Tuning a nanobody against a MIP18 family-like domain

A proline sits in an exposed helix of this target, with leucines and glutamates following it and a beta strand running alongside. The protein is a MIP18 family-like domain-containing protein from Spirochaetia, possibly just one domain of it, and the binder is a nanobody. Every structure and binding effect here is a computer prediction, not a measurement.

Target sequence: MSSLENSIDAKLRTILDPEVGLNIVDLGLVNRVSVKEGDIYIEMTLTSPGCPVGPLILEEVESTLKAEWPEYEVILSLVFDPPWSPERISQEGRKALQL

Starting nanobody: QVQLQESGGGLVQAGGSLRLSCAASGRTSSIDYIGWFRKAPGKEREFVAAINWSDGSTYYADSVKGRFAFSRDNAKNTVYLQMNSLKPEDTAVYYCVAFALEPISTETELFRSYWGQGTQVTVSS

Predicted complex (target, then binder):
């Protein structure tokens, strides 16, 4: 795992889902982080396809990564196959949410 | 593909009102949300208000709830932000933003955001 991919993961952990109050990595919204030829690829999901705050979260991801790594293009995609489920919440996320 | 034009900014005294407008043109059928962000000197850009284009649901930051009201004119592809009871803390450049989720496959959408150039709102004490 590259140092850059680790740094991106750490930065993503600073971004909260405002309805849940948990960061998007521990909530299980980040499917994949990869870096290729000067681009950062983030594949994400949301807790539901109709999430009303979804676009706000996606904009925060894009702007946060672009501010930290301005020399990279940020390619952000949204997928719902497979759909999100509560099993995707990390152990730390479960403790934070008292699950 | 989506162009946004803001208007309605200006100088106003605390307690006063302004109405911002944002007219959308281009491929407006792809818009999922349209709304407002603001950026004040020395502060991070913050969300102000948004409307879900399909069902008309509105969302507000806690700092503006009860003072700001979002509305739209579907015939003109225009949204409005009525700003009442303005405070010096509301001073910022206000940006209209449109968010689109563009299908690239059956289960995958590419996120796109489109931003206006911003309009200055200055609230004097």
């Amino acid at each position: 795992m590259s140092s850059l991919e680790n740094s991106i993961d750490a930065k993503l952990r600073t971004i909260l889902d405002p309805e849940v109050g948990l960061n998007i990595v521990d909530l299980g919204l980040v499917n994949r982080v990869s870096v290729k030829e000067g681009d950062i690829y983030i594949e994400m999901t949301l807790t539901s396809p109709g999430c009303p705050v979804g676009p706000l979260i996606l904009e925060e991801v894009e702007s946060t990564l672009k501010a930290e790594w301005p020399e990279y293009e940020v390619i952000l995609s949204l997928v719902f196959d497979p759909p999100w489920s509560p099993e995707r919440i990390s152990q730390e996320g479960r403790k934070a949410l008292q699950l | 593909q989506v162009q946004l034009q803001e208007s309605g900014g200006g100088l106003v005294q605390a307690g006063g009102s302004l109405r911002l407008s944002c007219a959308a043109s281009g491929r407006t059928s792809s818009i999922d949300y349209i709304g407002w962000f603001r950026k004040a000197p020395g502060k991070e850009r913050e969300f102000v208000a948004a409307i879900n284009w399909s069902d008309g649901s509105t969302y507000y930051a806690d700092s503006v709830k009860g003072r700001f009201a979002f509305s739209r004119d579907n015939a003109k592809n225009t949204v409005y932000l009525q700003m009442n009871s303005l405070k010096p803390e509301d001073t910022a450049v206000y940006y209209c933003v449109a968010f689109a989720l563009e299908p690239i496959s059956t289960e995958t959408e590419l996120f796109r955001s489109y931003w206006g150039q911003g309009t200055q709102v200055t609230v004097s004490s």

Numbering runs sequentially along each chain, with no antibody scheme. At the start, the binder's Tyr33 (CDR1), Tyr59 (CDR2) and framework Phe47 cover the target's helix at Pro52, Pro55 and Leu56, while framework Arg45 forms a salt bridge with target Glu59. CDR3 reaches from that helix to the strand, making backbone hydrogen bonds to target Leu76, Leu78 and Phe80. Mutations are always in the binder, and each variant is built on the best design so far.

Tyr33Ile, Tyr59Asp and Phe99Val together probably make a worse binder. The original aromatic rings cover the target's Pro52, Pro55 and Glu59, and without them no reliable pose emerges. Lost helix coverage is a plausible cause, though no single mutation can be blamed.

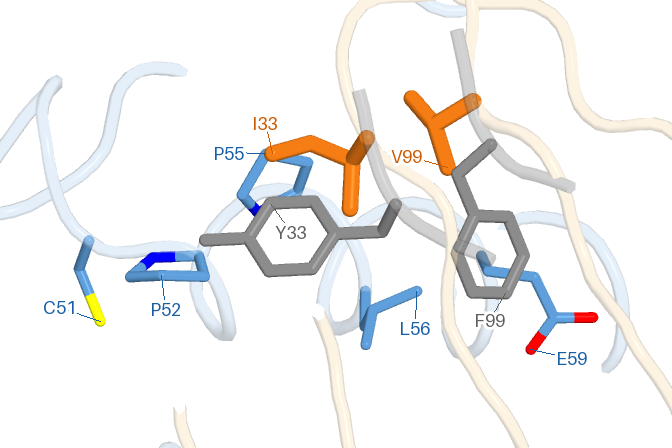
Tyr33Ile and Phe99Val near target Pro52, Pro55 and Glu59, with old side chains in gray, new ones in orange and target residues in blue. Here and below, any dashes link polar atoms that lie close in one sampled model; the text counts only contacts that most of the models share.

With Leu101Phe, the modelled complex appears far more stable than the starting one. The leucine in CDR3 touches only target Leu78, whereas phenylalanine also reaches Pro55 and Leu58. The larger ring seems to fill a hydrophobic gap between helix and strand, outweighing the loss of binder Tyr33's hydrogen bond and packing with Pro52. This becomes the best design so far.

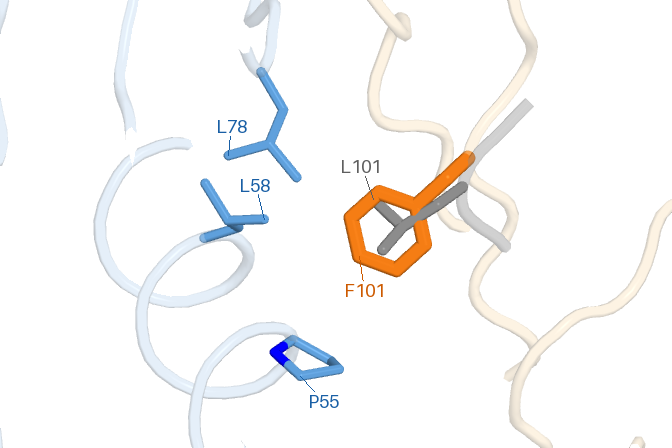
Leu101Phe with target Pro55, Leu58 and Leu78.

Carrying Ser113Lys, the nanobody is predicted to bind far worse than the best design so far. This CDR3 serine hydrogen bonds to target Glu59 and Glu62, and lysine forms salt bridges with both, which sounds ideal. However, binder Phe101 loses Pro55 and Phe111 loses Glu59, while Tyr33 finds the backbone of target Cys51. In this background, the charge pairing may come at the expense of packing. The serine stays.

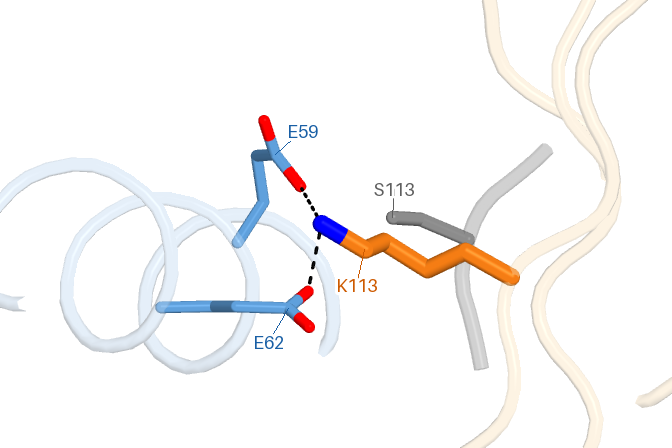
Ser113Lys with target Glu59 and Glu62.

Taken as a set, Phe99Lys, Glu109Met and Leu110Ile appear to strongly disfavor binding in the model. Beforehand, Phe99 lies against target Pro55 and Glu59, Glu109 pairs with the Leu78 backbone, and Leu110 touches Ser77. The variant has no dependable pose. A charge replacing the ring over Pro55 is one suspect, but it is not isolated.

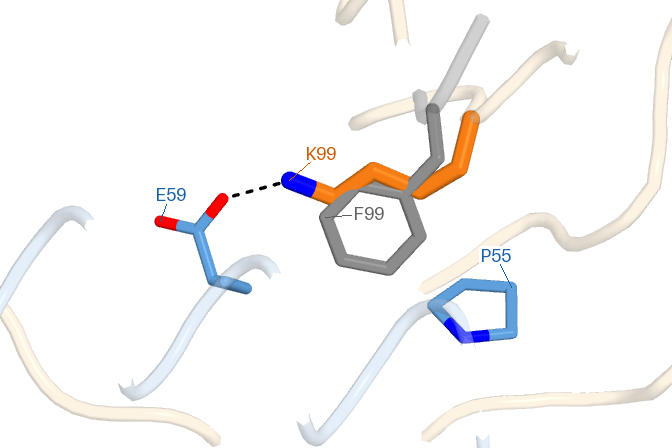
Phe99Lys with target Pro55 and Glu59.

Against the best design so far, Glu107Val leaves predicted affinity about where it was. The CDR3 glutamate sits close to target Asp81, a like charge, and valine keeps the contact without the repulsion. Perhaps water already screens the charges at this edge of the site. The mutation is not kept.

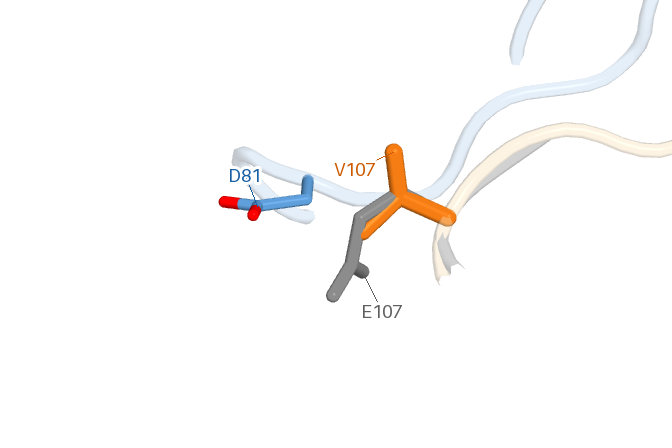
Glu107Val with target Asp81.

The variant with Phe99Asn, Phe111Leu and Ser113Asn shows much poorer predicted binding. Binder Phe111 normally spans target Leu58, Glu59 and Leu76, with Phe99 on the helix and Ser113 at the two glutamates. No convincing complex is found, possibly because two central rings disappear at once.

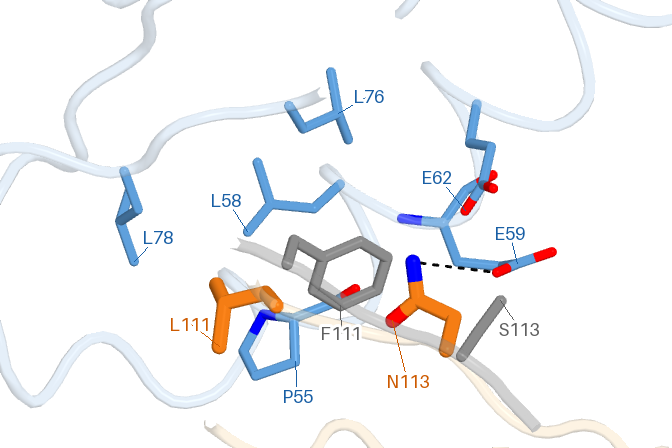
Phe111Leu and Ser113Asn with target Leu58, Glu59, Glu62 and Leu76.

Tyr33Gln, Tyr59Leu and Phe111Tyr probably add up to a much worse binder. They remove the rings on target Pro55 and Pro52 and add a hydroxyl to the ring beside Leu58 and Leu76. A hydroxyl can be costly to bury, but the pose is too uncertain to say whether that matters here.

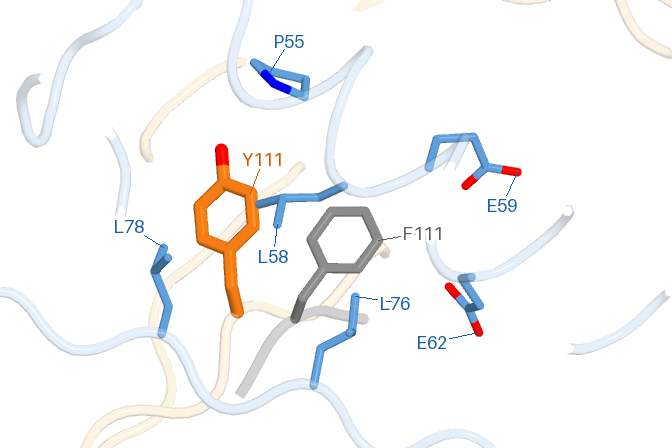
Phe111Tyr with target Leu58, Glu59 and Leu76.

With Tyr33Ser, Tyr59Ile and Phe111Gly, the computed complex appears far less stable than the best design so far, and again has no trustworthy pose. Besides the changes over the prolines, glycine leaves no side chain against target Leu58 and Leu76, and may loosen the backbone that pairs with the strand.

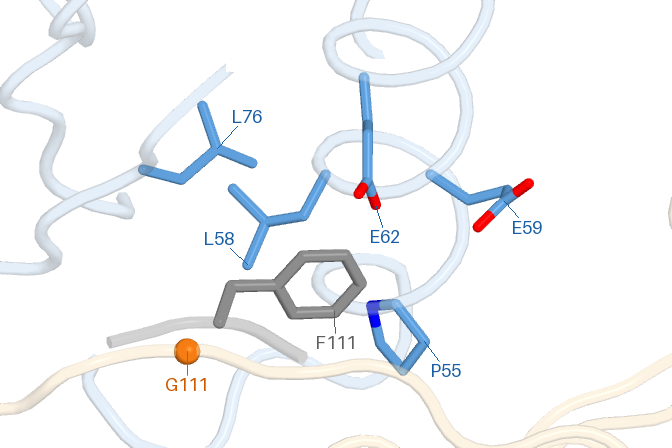
Phe111Gly with target Leu58, Glu59 and Leu76.

Carrying Phe99Asn, Glu107Arg and Phe111Arg, the nanobody is expected to bind far worse. Arginines might seem to suit target Asp81 and Glu59, but the model cannot place this variant with confidence. Charge complementarity apparently does not replace the two rings on the helix.

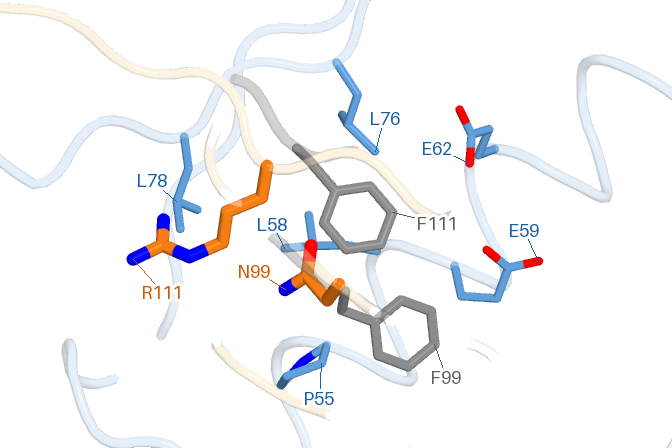
Phe111Arg and Phe99Asn, laid onto the earlier design's pose, with target Pro55, Leu58, Glu59 and Leu76.

On its own, Tyr33Thr appears to favor binding in the prediction. Threonine keeps the tyrosine's contact with target Pro55, while binder Tyr59 gains Val53 and Leu56, and Phe99 also reaches Leu56. The smaller side chain probably lets its neighbors settle closer to the helix. This is now the best design so far.

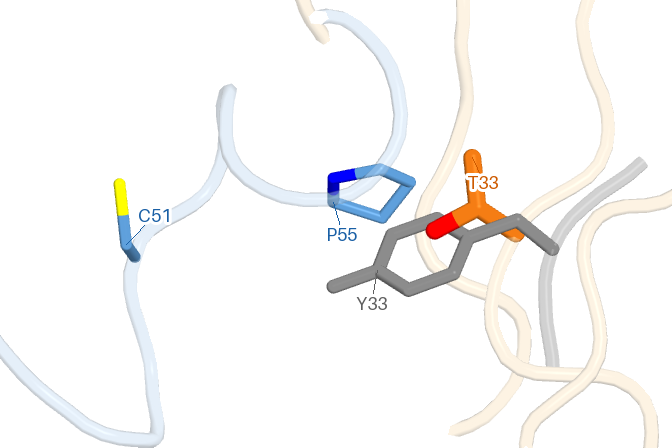
Tyr33Thr with target Cys51 and Pro55.

From that baseline, Phe99Tyr, Phe101Arg and Phe111Ile sharply lower predicted affinity. All three phenylalanines touch target Pro55, and between them they cover Leu56, Leu58, Leu76 and Leu78. No reliable pose survives, which fits a hydrophobic cluster being disrupted, though the individual costs are unknown.

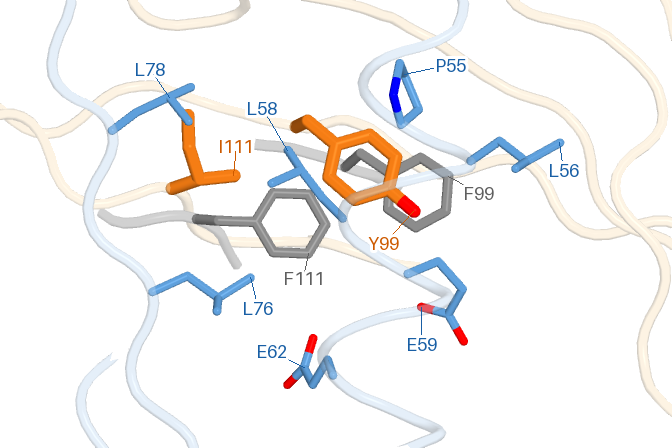
Phe111Ile and Phe99Tyr with target Pro55, Leu56, Leu58 and Leu76.

The Phe99His variant shows much poorer computed binding. Histidine still touches target Pro55 and Glu59, and even hydrogen bonds to Glu59, but it loses Leu56, and binder Phe111 slips off Pro55. New contacts elsewhere, including binder Arg45 to target Ser63, do not compensate. This single mutation suggests that position 99 needs a nonpolar ring more than a hydrogen bond.

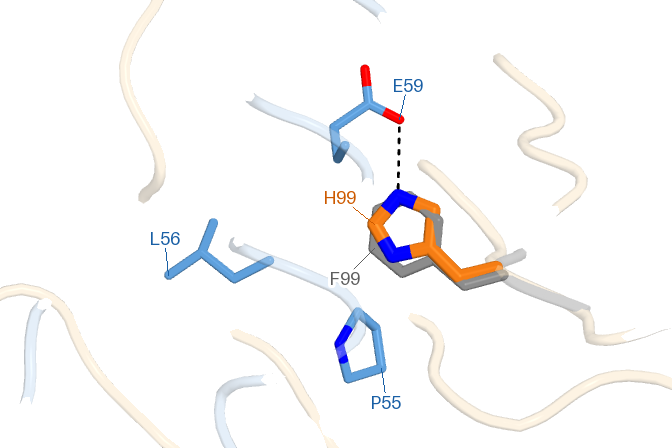
Phe99His with target Pro55, Leu56 and Glu59.

Leu110Phe probably gives a worse binder. The CDR3 leucine only grazes target Ile75, Leu76 and Ser77, while phenylalanine rests properly on Ile75 and Ser77. Yet binder Ser113 loses its hydrogen bond to Glu62, so the extra packing may nudge the loop out of place.

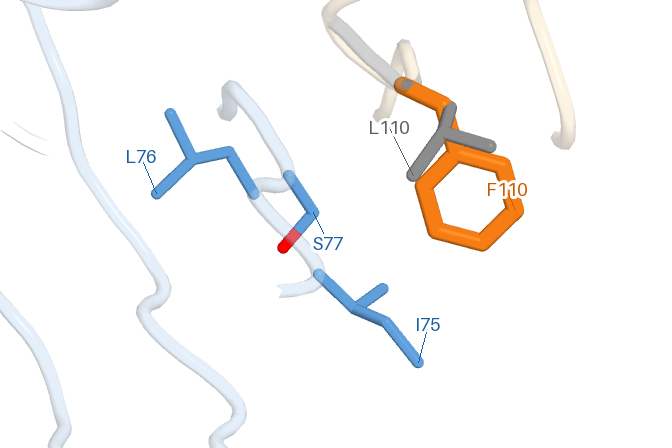
Leu110Phe with target Ile75, Leu76 and Ser77.

With Leu110Asp, the modelled complex appears far less stable than the best design so far. Aspartate just brushes target Leu76 and Ser77, and the same hydrogen bond to Glu62 goes. Aspartate is a poor strand former and adds negative charge near an acidic target, either of which could hurt. Leucine stays, possibly valuable for the loop's shape despite its slight contact.

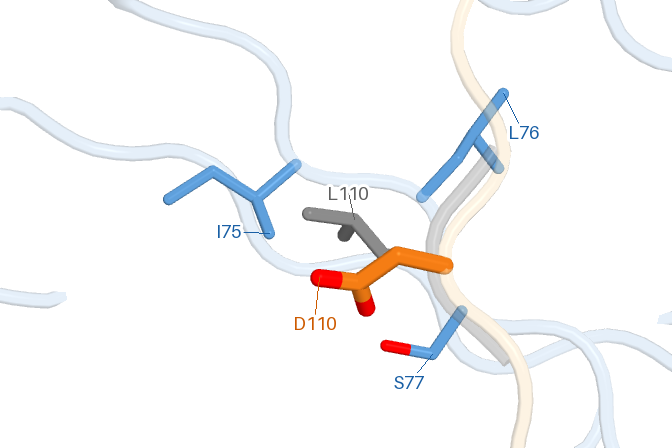
Leu110Asp with target Ile75, Leu76 and Ser77.

Carrying Asp32Ile, Tyr59His and Phe101Val, the nanobody is predicted to bind worse. Isoleucine in CDR1 firms up a marginal contact with target Pro55, but histidine keeps Val53 without Leu56. Valine hardly reaches Leu78 and gives up Pro55 and Leu58. The losses seem to outweigh the gain, consistent with the earlier benefit of a ring at 101.

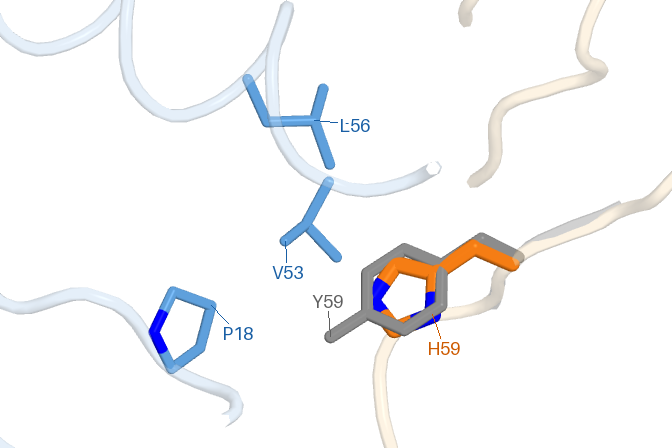
Tyr59His with target Pro18, Val53 and Leu56.

By itself, Thr108Val appears to disfavor binding in the model. Both side chains lie against target Val79, so the local contacts do not explain it. Farther away, binder Phe99 loses Leu56, hinting at a small shift in how CDR3 sits.

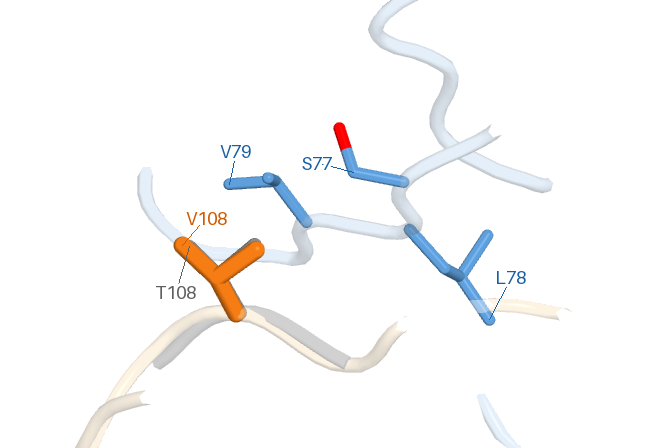
Thr108Val with target Ser77, Leu78 and Val79.

Relative to the best design so far, Thr28Ile, Glu109Tyr and Ser113Lys raise predicted affinity, and all three are carried forward. Position 28 in CDR1 has no consistent target contact before or after. Tyr109 keeps the backbone hydrogen bond to target Leu78 and adds packing on Phe80, which binder Phe101 now touches too. Lys113 replaces the serine's hydrogen bonds with salt bridges to Glu59 and Glu62. Binder Asn52 also gains a hydrogen bond to the Gly50 backbone, while Trp115 leaves Glu59.

The aromatic contact with Phe80 is an appealing explanation, but the credit belongs to the set. Ser113Lys alone fared badly when the binder still had Tyr33, so the lysine is either helped by its new surroundings or offset by the other mutations.

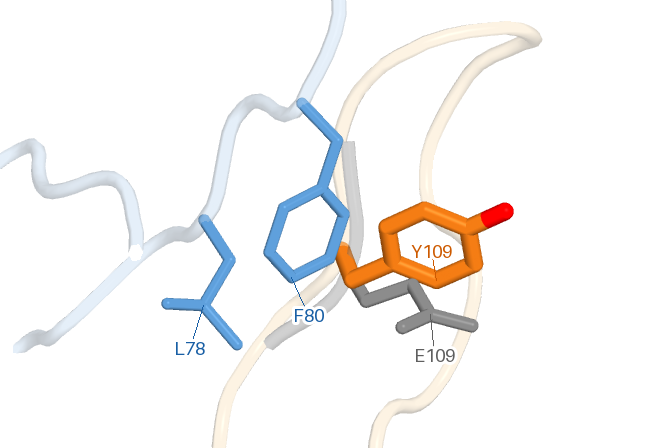
Glu109Tyr with target Leu78 and Phe80.

The Thr33Tyr variant, which restores the original residue, shows much poorer predicted binding. Tyrosine keeps threonine's contacts with target Pro52 and Pro55 and adds hydrogen bonds to the backbone of Pro49, Gly50 and Cys51. But binder Tyr59 shifts from Leu56 toward Glu19 and Pro52, and Phe99 loses Leu56 and Glu59. As before, the bulky ring seems to hold its neighbors off the helix, so threonine stays.

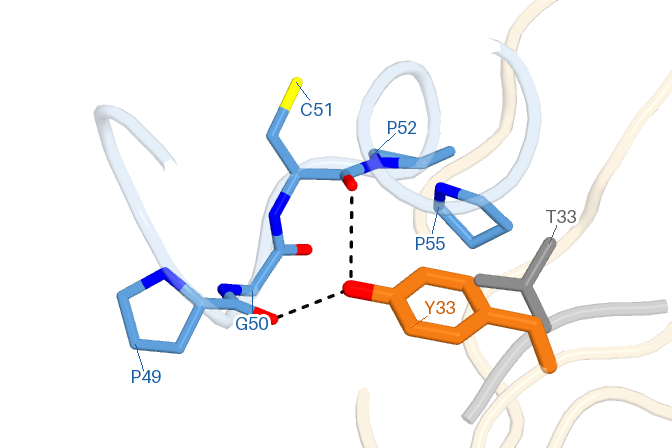
Thr33Tyr with target Pro49, Gly50, Cys51, Pro52 and Pro55.

Ile51Phe, Ser57Thr and Phe111Val probably make a much worse binder. In CDR2, position 51 loses its faint contact with target Pro52, while Thr57 strengthens its own. Val111 keeps Leu58 and the Leu76 contacts and picks up Leu78, but no longer reaches Pro55, Glu59 or Glu62. Binder Tyr59 and Phe99 both leave Leu56. Shrinking residue 111 is a likely contributor, although the CDR2 mutations could share the blame.

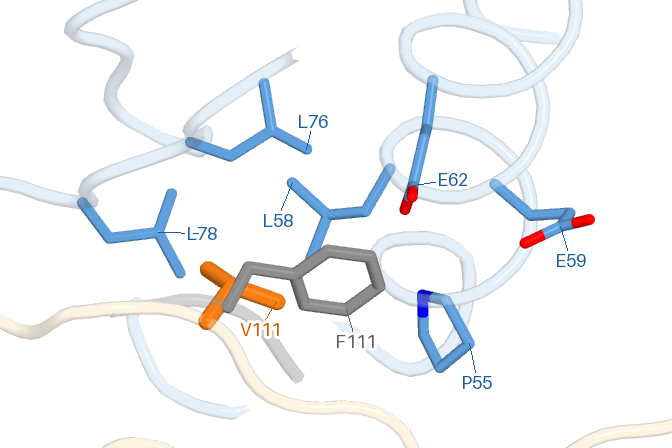
Phe111Val with target Pro55, Leu58, Glu59, Glu62, Leu76 and Leu78.

The best design overall carries Thr28Ile, Tyr33Thr, Leu101Phe, Glu109Tyr and Ser113Lys. It is predicted to bind far better than the start, with a confidently modelled interface.

Final nanobody: QVQLQESGGGLVQAGGSLRLSCAASGRISSIDTIGWFRKAPGKEREFVAAINWSDGSTYYADSVKGRFAFSRDNAKNTVYLQMNSLKPEDTAVYYCVAFAFEPISTETYLFRKYWGQGTQVTVSS

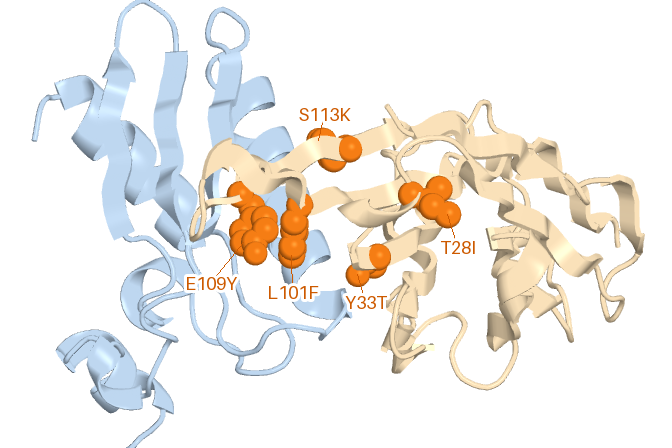
The whole final complex, with the target in pale blue, the binder in pale orange and side chains that differ from the start as orange spheres.

For this target, the predictions favor nonpolar rings around Pro55 and the leucines of its helix and strand. Binder positions 99, 101 and 111 do best with phenylalanine, although 111 was only changed alongside other residues. A small threonine at 33 appears to let binder Tyr59 and Phe99 reach target Leu56, a contact that several weaker variants lose. Along the strand, the predictions favor preserving CDR3's backbone pairing, with Thr108 and Leu110 left alone and Tyr109 against target Phe80. Binder Arg45 and Lys113 suit the target's acidic patch, but the lysine is supported only in combination, and removing the negative charge at 107 makes little difference. The things to avoid are polar or small residues in the aromatic cluster, a bulky ring at 33, phenylalanine or aspartate at 110, and any new hydrogen bond or salt bridge that costs packing on the helix.